# Designing a minibinder for a Haloarcula DUF7344 protein

The target is a DUF7344 domain-containing protein from Haloarcula.

Target sequence: MLKRLLSSGDEPEPPAVSVPFDALLDIAQSERRRQCLRTVNEHGRLELTDLAEVVAAAEVNTTRDQLQSQQRKRVYVSLYQTHIAKLDNTGLVRWSQTNGTVCATAETGPAVDALNDLADRTTGGDC

Starting binder sequence: SSAREILERLRRIIEEESKRYGPEGERFKEKFERYYEKLKNDIPKAIKLALYAVALIELYKAQQ

All structures and outcomes here are computed predictions, and none has been tested by experiment.

## The middle of helix 3

Imagine a design that differs from the starting binder, our first reference, only by L51Q and E58K. How would its affinity compare?

Its predicted affinity is lower, so the reference stays. Binder L51 rests against target T122, while binder E58 has no steady partner. The variant cannot be placed reliably on the target. Losing a nonpolar contact may matter, but the two mutations cannot be judged separately.

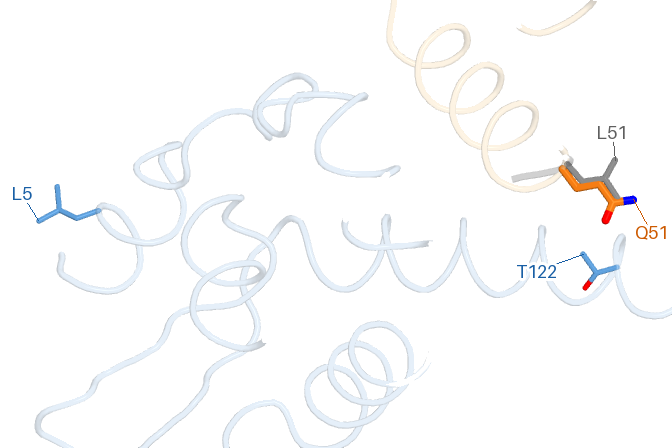
L51Q is shown with target L5 and T122, with the old side chain in gray, the new one in orange and target residues in blue. Here and below, any dashes link polar atoms that lie close in one sampled model; some don't hold up in repeat predictions, and the text doesn't count them.

Does Y52V help, hurt or make no difference?

It helps greatly in the prediction and becomes the reference. The tyrosine lies against target A28 and L118, whereas valine keeps A28 and meets target R34 and L115. Elsewhere, binder R27 gains a salt bridge to target D22 and binder E24 a hydrogen bond to the backbone of target F21, although binder L51 leaves target T122. A compact side chain may let the helices settle together more comfortably.

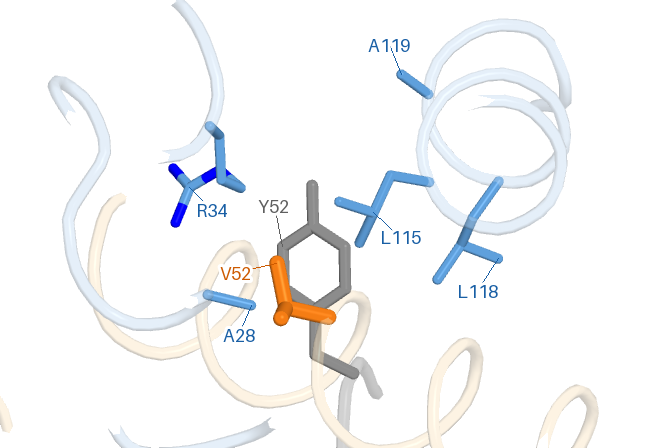
Y52V is shown with target A28, R34, L115 and L118.

## The face of helix 2

Which binds more strongly, the F28H design or the reference?

The reference does, by a wide predicted margin. Binder F28 sits against target F21, D22 and L25, and with histidine no dependable binding arrangement emerges. A smaller, more polar ring is probably a poor partner for the nonpolar side chains in this patch.

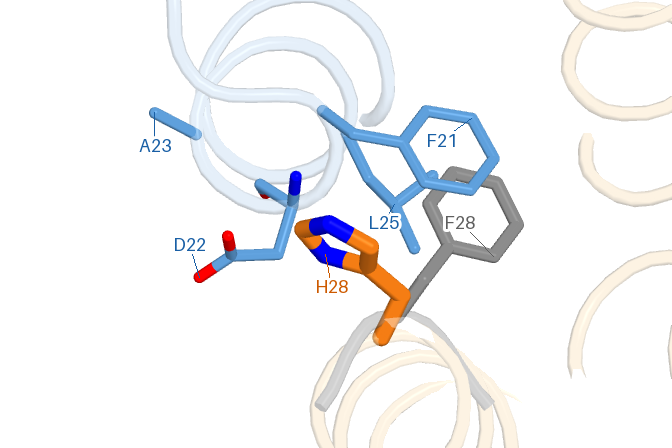
F28H is overlaid on the earlier design's pose, beside target F21, D22 and L25.

How do I6R and Y35L together change affinity?

They probably lower it, and the pair is not kept. Position 6, on helix 1, has no steady target contact before or after. Binder Y35 touches target L25, D26 and Q29 and hydrogen-bonds to D26, while leucine here retains only L25. The binder also shifts, and its E24 loses the bond to target F21. The cost could come from either mutation or from their combination.

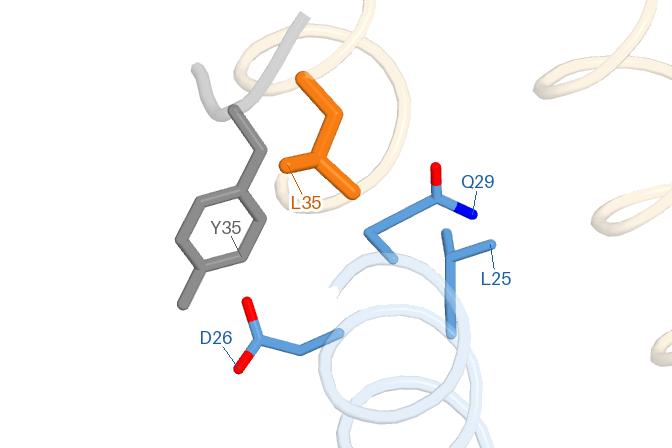
Y35L is shown with target L25, D26 and Q29.

## The end of helix 3 and the central patch

Suppose a design differs from the reference only by L59R and Y60M, near the end of helix 3. How would its affinity compare?

Its predicted affinity is far higher, and both mutations join Y52V in the new reference. Binder L59 only grazes target L24, P110 and A114. Arginine lies along target V17, F21 and A114, hydrogen-bonds to the backbone of P15 and forms a salt bridge with D113. Its long stem and charged tip seem well matched to this mixed surface.

Binder M60 touches target F21, as the tyrosine does. Binder L56 also gains target F21 and L115, and binder K48 pairs with target E31. This comparison alone cannot divide the credit between the mutations.

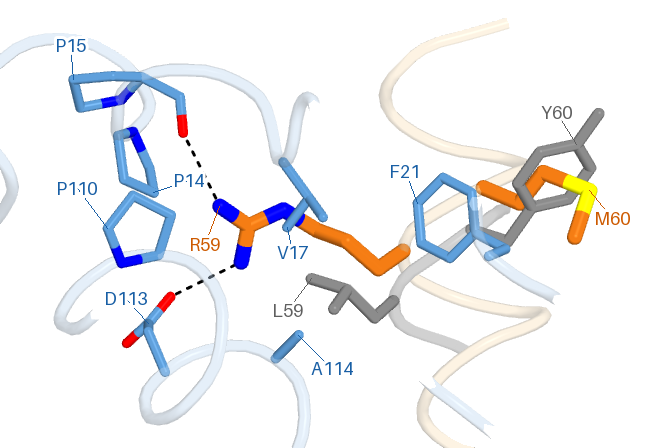
L59R and Y60M are shown with target P15, V17, F21, D113 and A114.

Are K31H and L56V together helpful, harmful or neutral?

They are predicted to be very harmful, and the variant has no reliable placement. In the reference, K31 on helix 2 forms salt bridges with target D22 and D26, while L56 on helix 3 nestles among target F21, L24, L25 and L115. Histidine is mostly uncharged and valine is shorter than leucine, so charge pairing, packing or both may suffer.

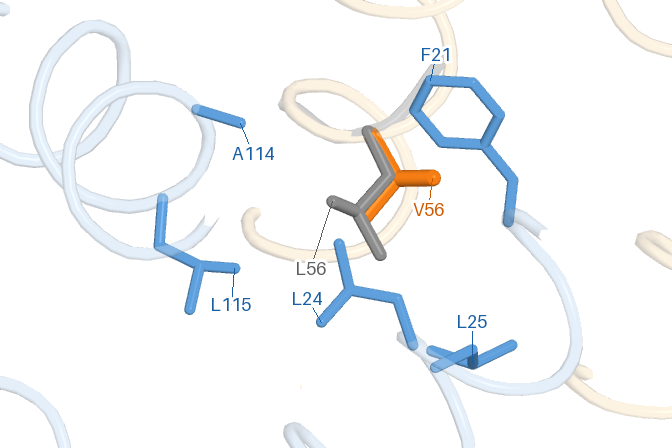
L56V is overlaid on the earlier design's pose, among target F21, L24, L25 and L115.

Which is the stronger binder, the reference or a design with L51M and A55Q?

The reference appears much stronger in the prediction. On helix 3, its L51 only brushes target L118, and its A55 only brushes target A114. Both new side chains press against L118, and the glutamine hydrogen-bonds to target D117, while binder V52 loses target R34. The added contacts do not explain the drop, though extra bulk may hinder a close fit.

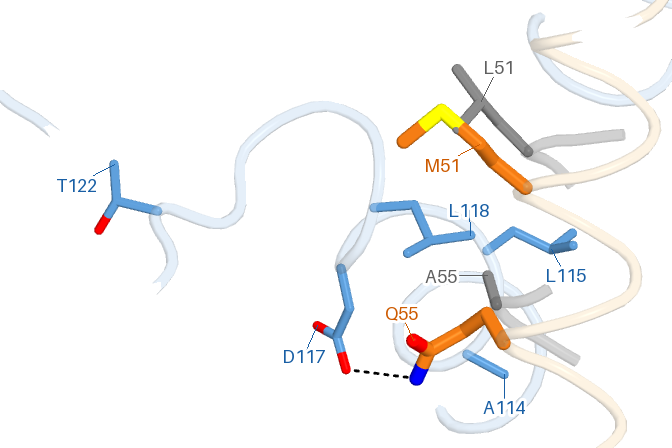
A55Q and L51M are shown with target A114, D117, L118 and T122.

What does R59M do to affinity?

It is expected to lower it sharply. Methionine touches target F21, A114, D117 and L118, but cannot reproduce arginine's salt bridge to D113 and loses its bond to the P15 backbone. The binder shifts, and its K31 and K48 lose salt bridges to target D22 and E31, respectively. A long nonpolar side chain seems insufficient here.

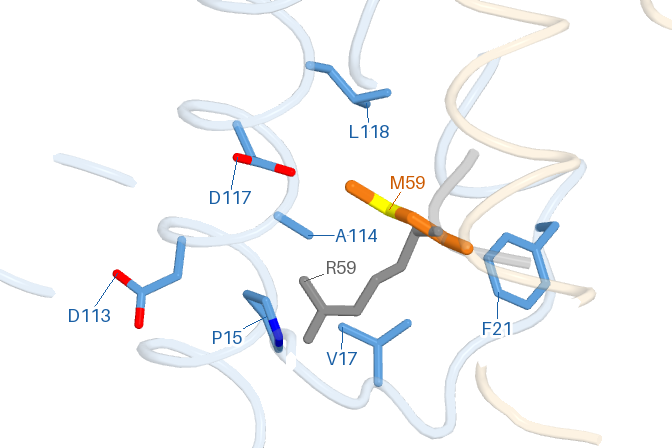
R59M is shown with target P15, F21, D113, A114, D117 and L118.

Picture the reference with only K31R and M60L added. How would its affinity compare?

Its computed affinity is far lower. Binder K31 pairs with target D22 and D26, and binder M60 leans on target F21, but the variant yields no trustworthy complex. The mutations preserve positive charge and nonpolar character, respectively, which suggests that shape matters at one or both sites.

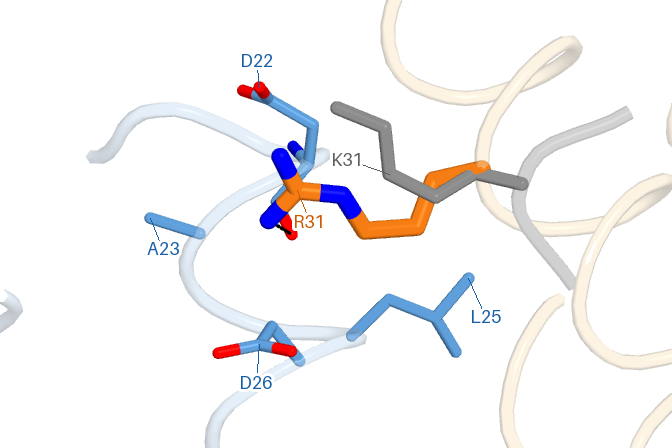
K31R is shown with target D22, L25 and D26.

Does R59N help, hurt or leave things as they are?

It hurts badly in the prediction, leaving the binder's placement uncertain. Arginine reaches both the target's P15 backbone and its D113. Asparagine can form hydrogen bonds, but it has no charge and is probably too short to span this site.

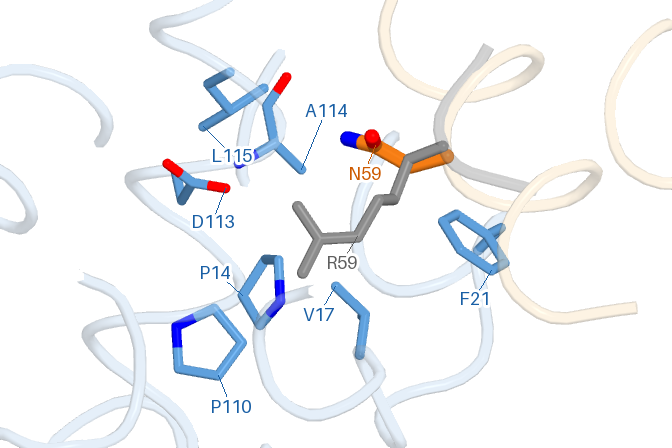
R59N is overlaid on the earlier design's pose, near target V17, F21, D113 and A114.

How does F28I, on helix 2, rank against the reference?

The reference is predicted to bind far more strongly. Its F28 covers target F21 and L25, whereas the isoleucine design finds no convincing position. Since histidine also fares poorly, the site seems to need a side chain that is both broad and nonpolar.

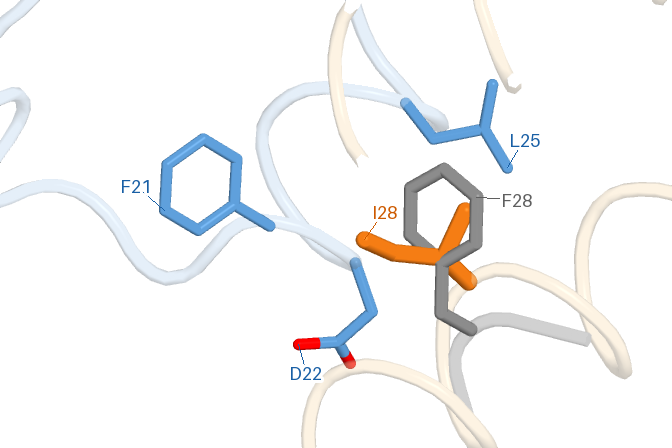
F28I is overlaid on the earlier design's pose, beside target F21, D22 and L25.

## Along helix 3

How does V52M change affinity?

It probably lowers it a great deal. Binder V52 touches target R34, while methionine lies against target A28 and L118, as the original tyrosine does. Binder E24 regains its bond to target F21, but binder K31 and K48 lose salt bridges to target D26 and E31. The longer side chain may disturb the seating of the wider interface.

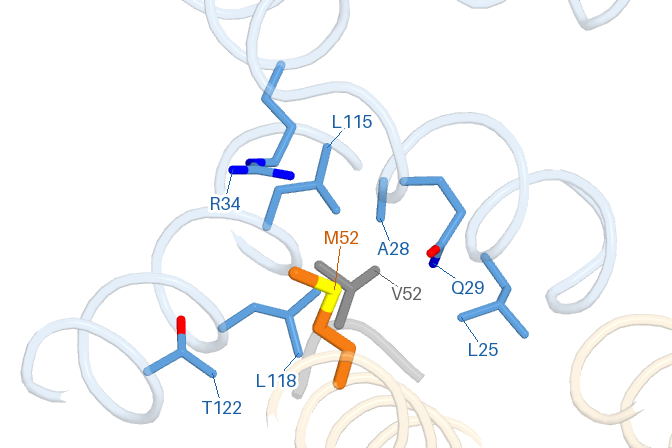
V52M is shown with target A28, R34, L115 and L118.

Imagine a design that differs from the reference only by R20K and V52F. Where would its affinity fall?

It is predicted to fall far below the reference. Position 20, on helix 1, has no lasting target contact with either side chain. F52 trades valine's contact with target R34 for A28 and L115, and binder L56 loses L115. An effect of R20K cannot be excluded, but tyrosine and methionine also point to limited room at position 52.

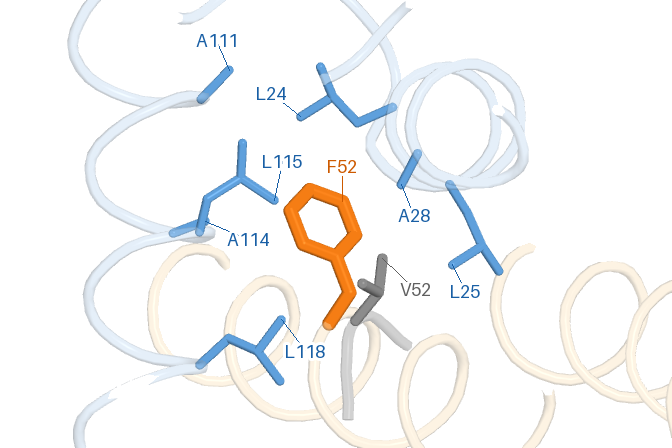
V52F is shown with target L25, A28, L115 and L118.

Is M60Y, a return to the starting residue, helpful, harmful or neutral?

The prediction rates it very harmful. Either side chain touches target F21, but with tyrosine, binder L56 and R59 both lose that ring, and binder K48 loses its salt bridge. Added packing on helix 2 does not compensate. Methionine therefore matters in its own right alongside R59, perhaps because its flexibility lets its neighbors share target F21.

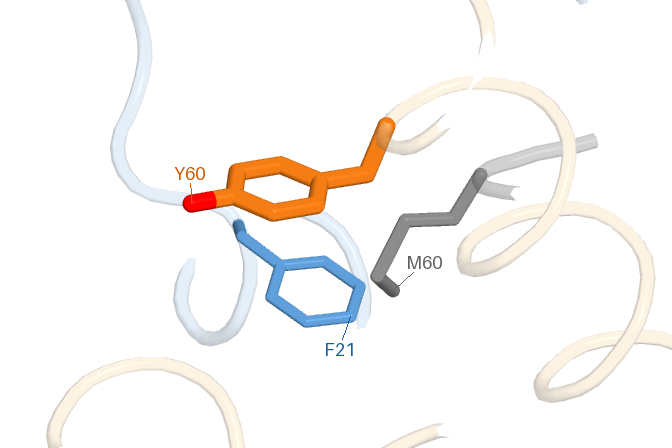
M60Y is shown with target F21.

Which holds the target more tightly, the R59Q design or the reference?

The reference does, by a large computed margin. Glutamine keeps arginine's contacts with target F21 and A114 but gives up V17, the P15 backbone bond and the D113 salt bridge. Binder Q63 also stops resting on target V17. A neutral amide apparently cannot replace arginine's reach and charge.

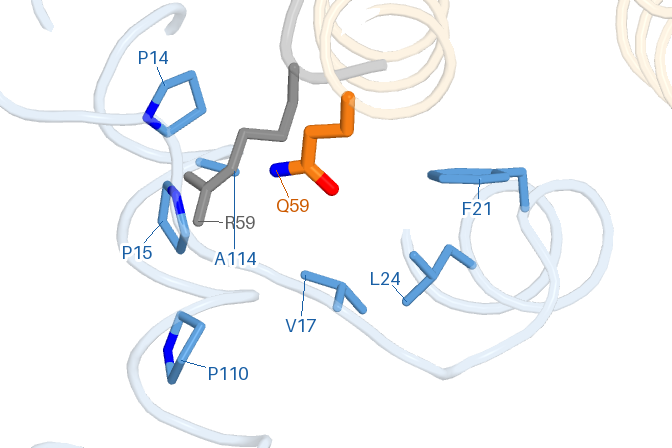
R59Q is shown with target P15, V17, F21 and A114.

## The edges of the interface

How does Y35L alone change affinity?

It probably raises it, and this design becomes the reference. Binder Y35 touches target D26 and Q29 and hydrogen-bonds to D26. Leucine gives up that bond and lies against target L25 and Q29. Binder R59 gains target P14, while binder K31 loses its salt bridge to target D22.

Nonpolar packing may repay the lost bond in this setting. The earlier design with Y35L also carries I6R and lacks R59 and M60, so either difference could account for the opposite outcomes.

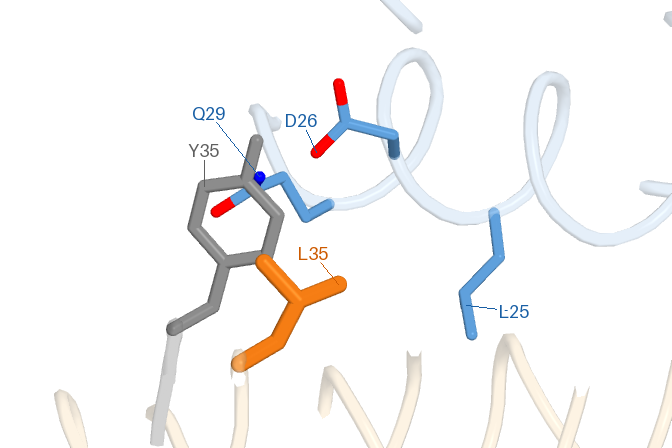
Y35L is shown beside target L25, D26 and Q29.

Suppose this reference changes only by R59Y. How would its affinity compare?

Its predicted affinity is lower, so arginine stays. R59 now forms salt bridges with target D113 and D117 and bonds to the D113 backbone. Tyrosine touches target V17, F21, D113 and A114 and bonds to the P15 backbone, but offers no charge. Binder Q63 also loses its hold on target V17 and F21. Both losses plausibly contribute.

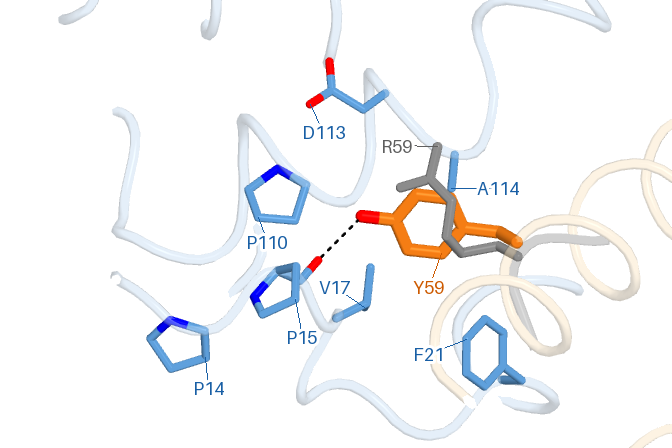
R59Y is shown with target P15, V17, F21, D113 and A114.

## The whole interface

The best design carries Y35L, Y52V, L59R and Y60M. It is predicted to bind far better than the start, and its interface is modelled with confidence.

Final binder sequence: SSAREILERLRRIIEEESKRYGPEGERFKEKFERLYEKLKNDIPKAIKLALVAVALIERMKAQQ

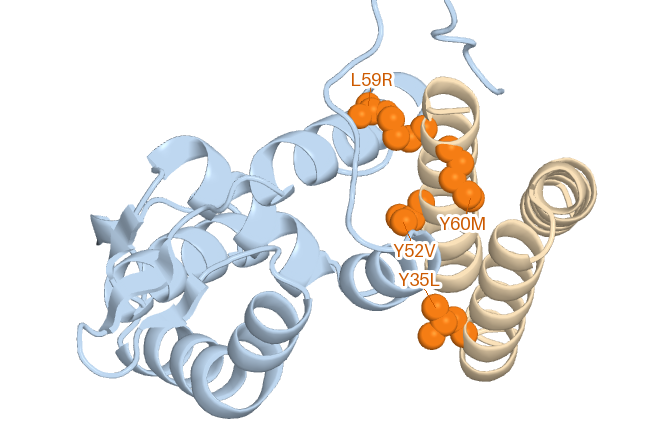
The final complex is shown with the target in pale blue, the binder in pale orange and the side chains that differ from the start as orange spheres.

The predictions favor a nonpolar center, with binder F28 and L56 covering target F21 and L25, and L56 also reaching target L24 and L115. Phenylalanine is preferred to histidine or isoleucine at 28, and flexible methionine to tyrosine at 60. Position 52 favors a compact valine beside target A28 and R34. With the other retained mutations present, position 35 favors leucine against target L25 and Q29.

Among polar contacts, the predictions favor arginine at 59, where it can lie against target F21 and pair with target D113 and D117. Binder Q63 adds a bond to the backbone of target V17. Binder K31, beside target D26, seems worth keeping, although it and L56 are changed only in paired mutations.

The predictions argue against uncharged replacements at 59, bulky residues at 52 and enlarging 51 and 55 together. They favor side chains that leave room for their neighbors, even over larger ones that add contacts of their own.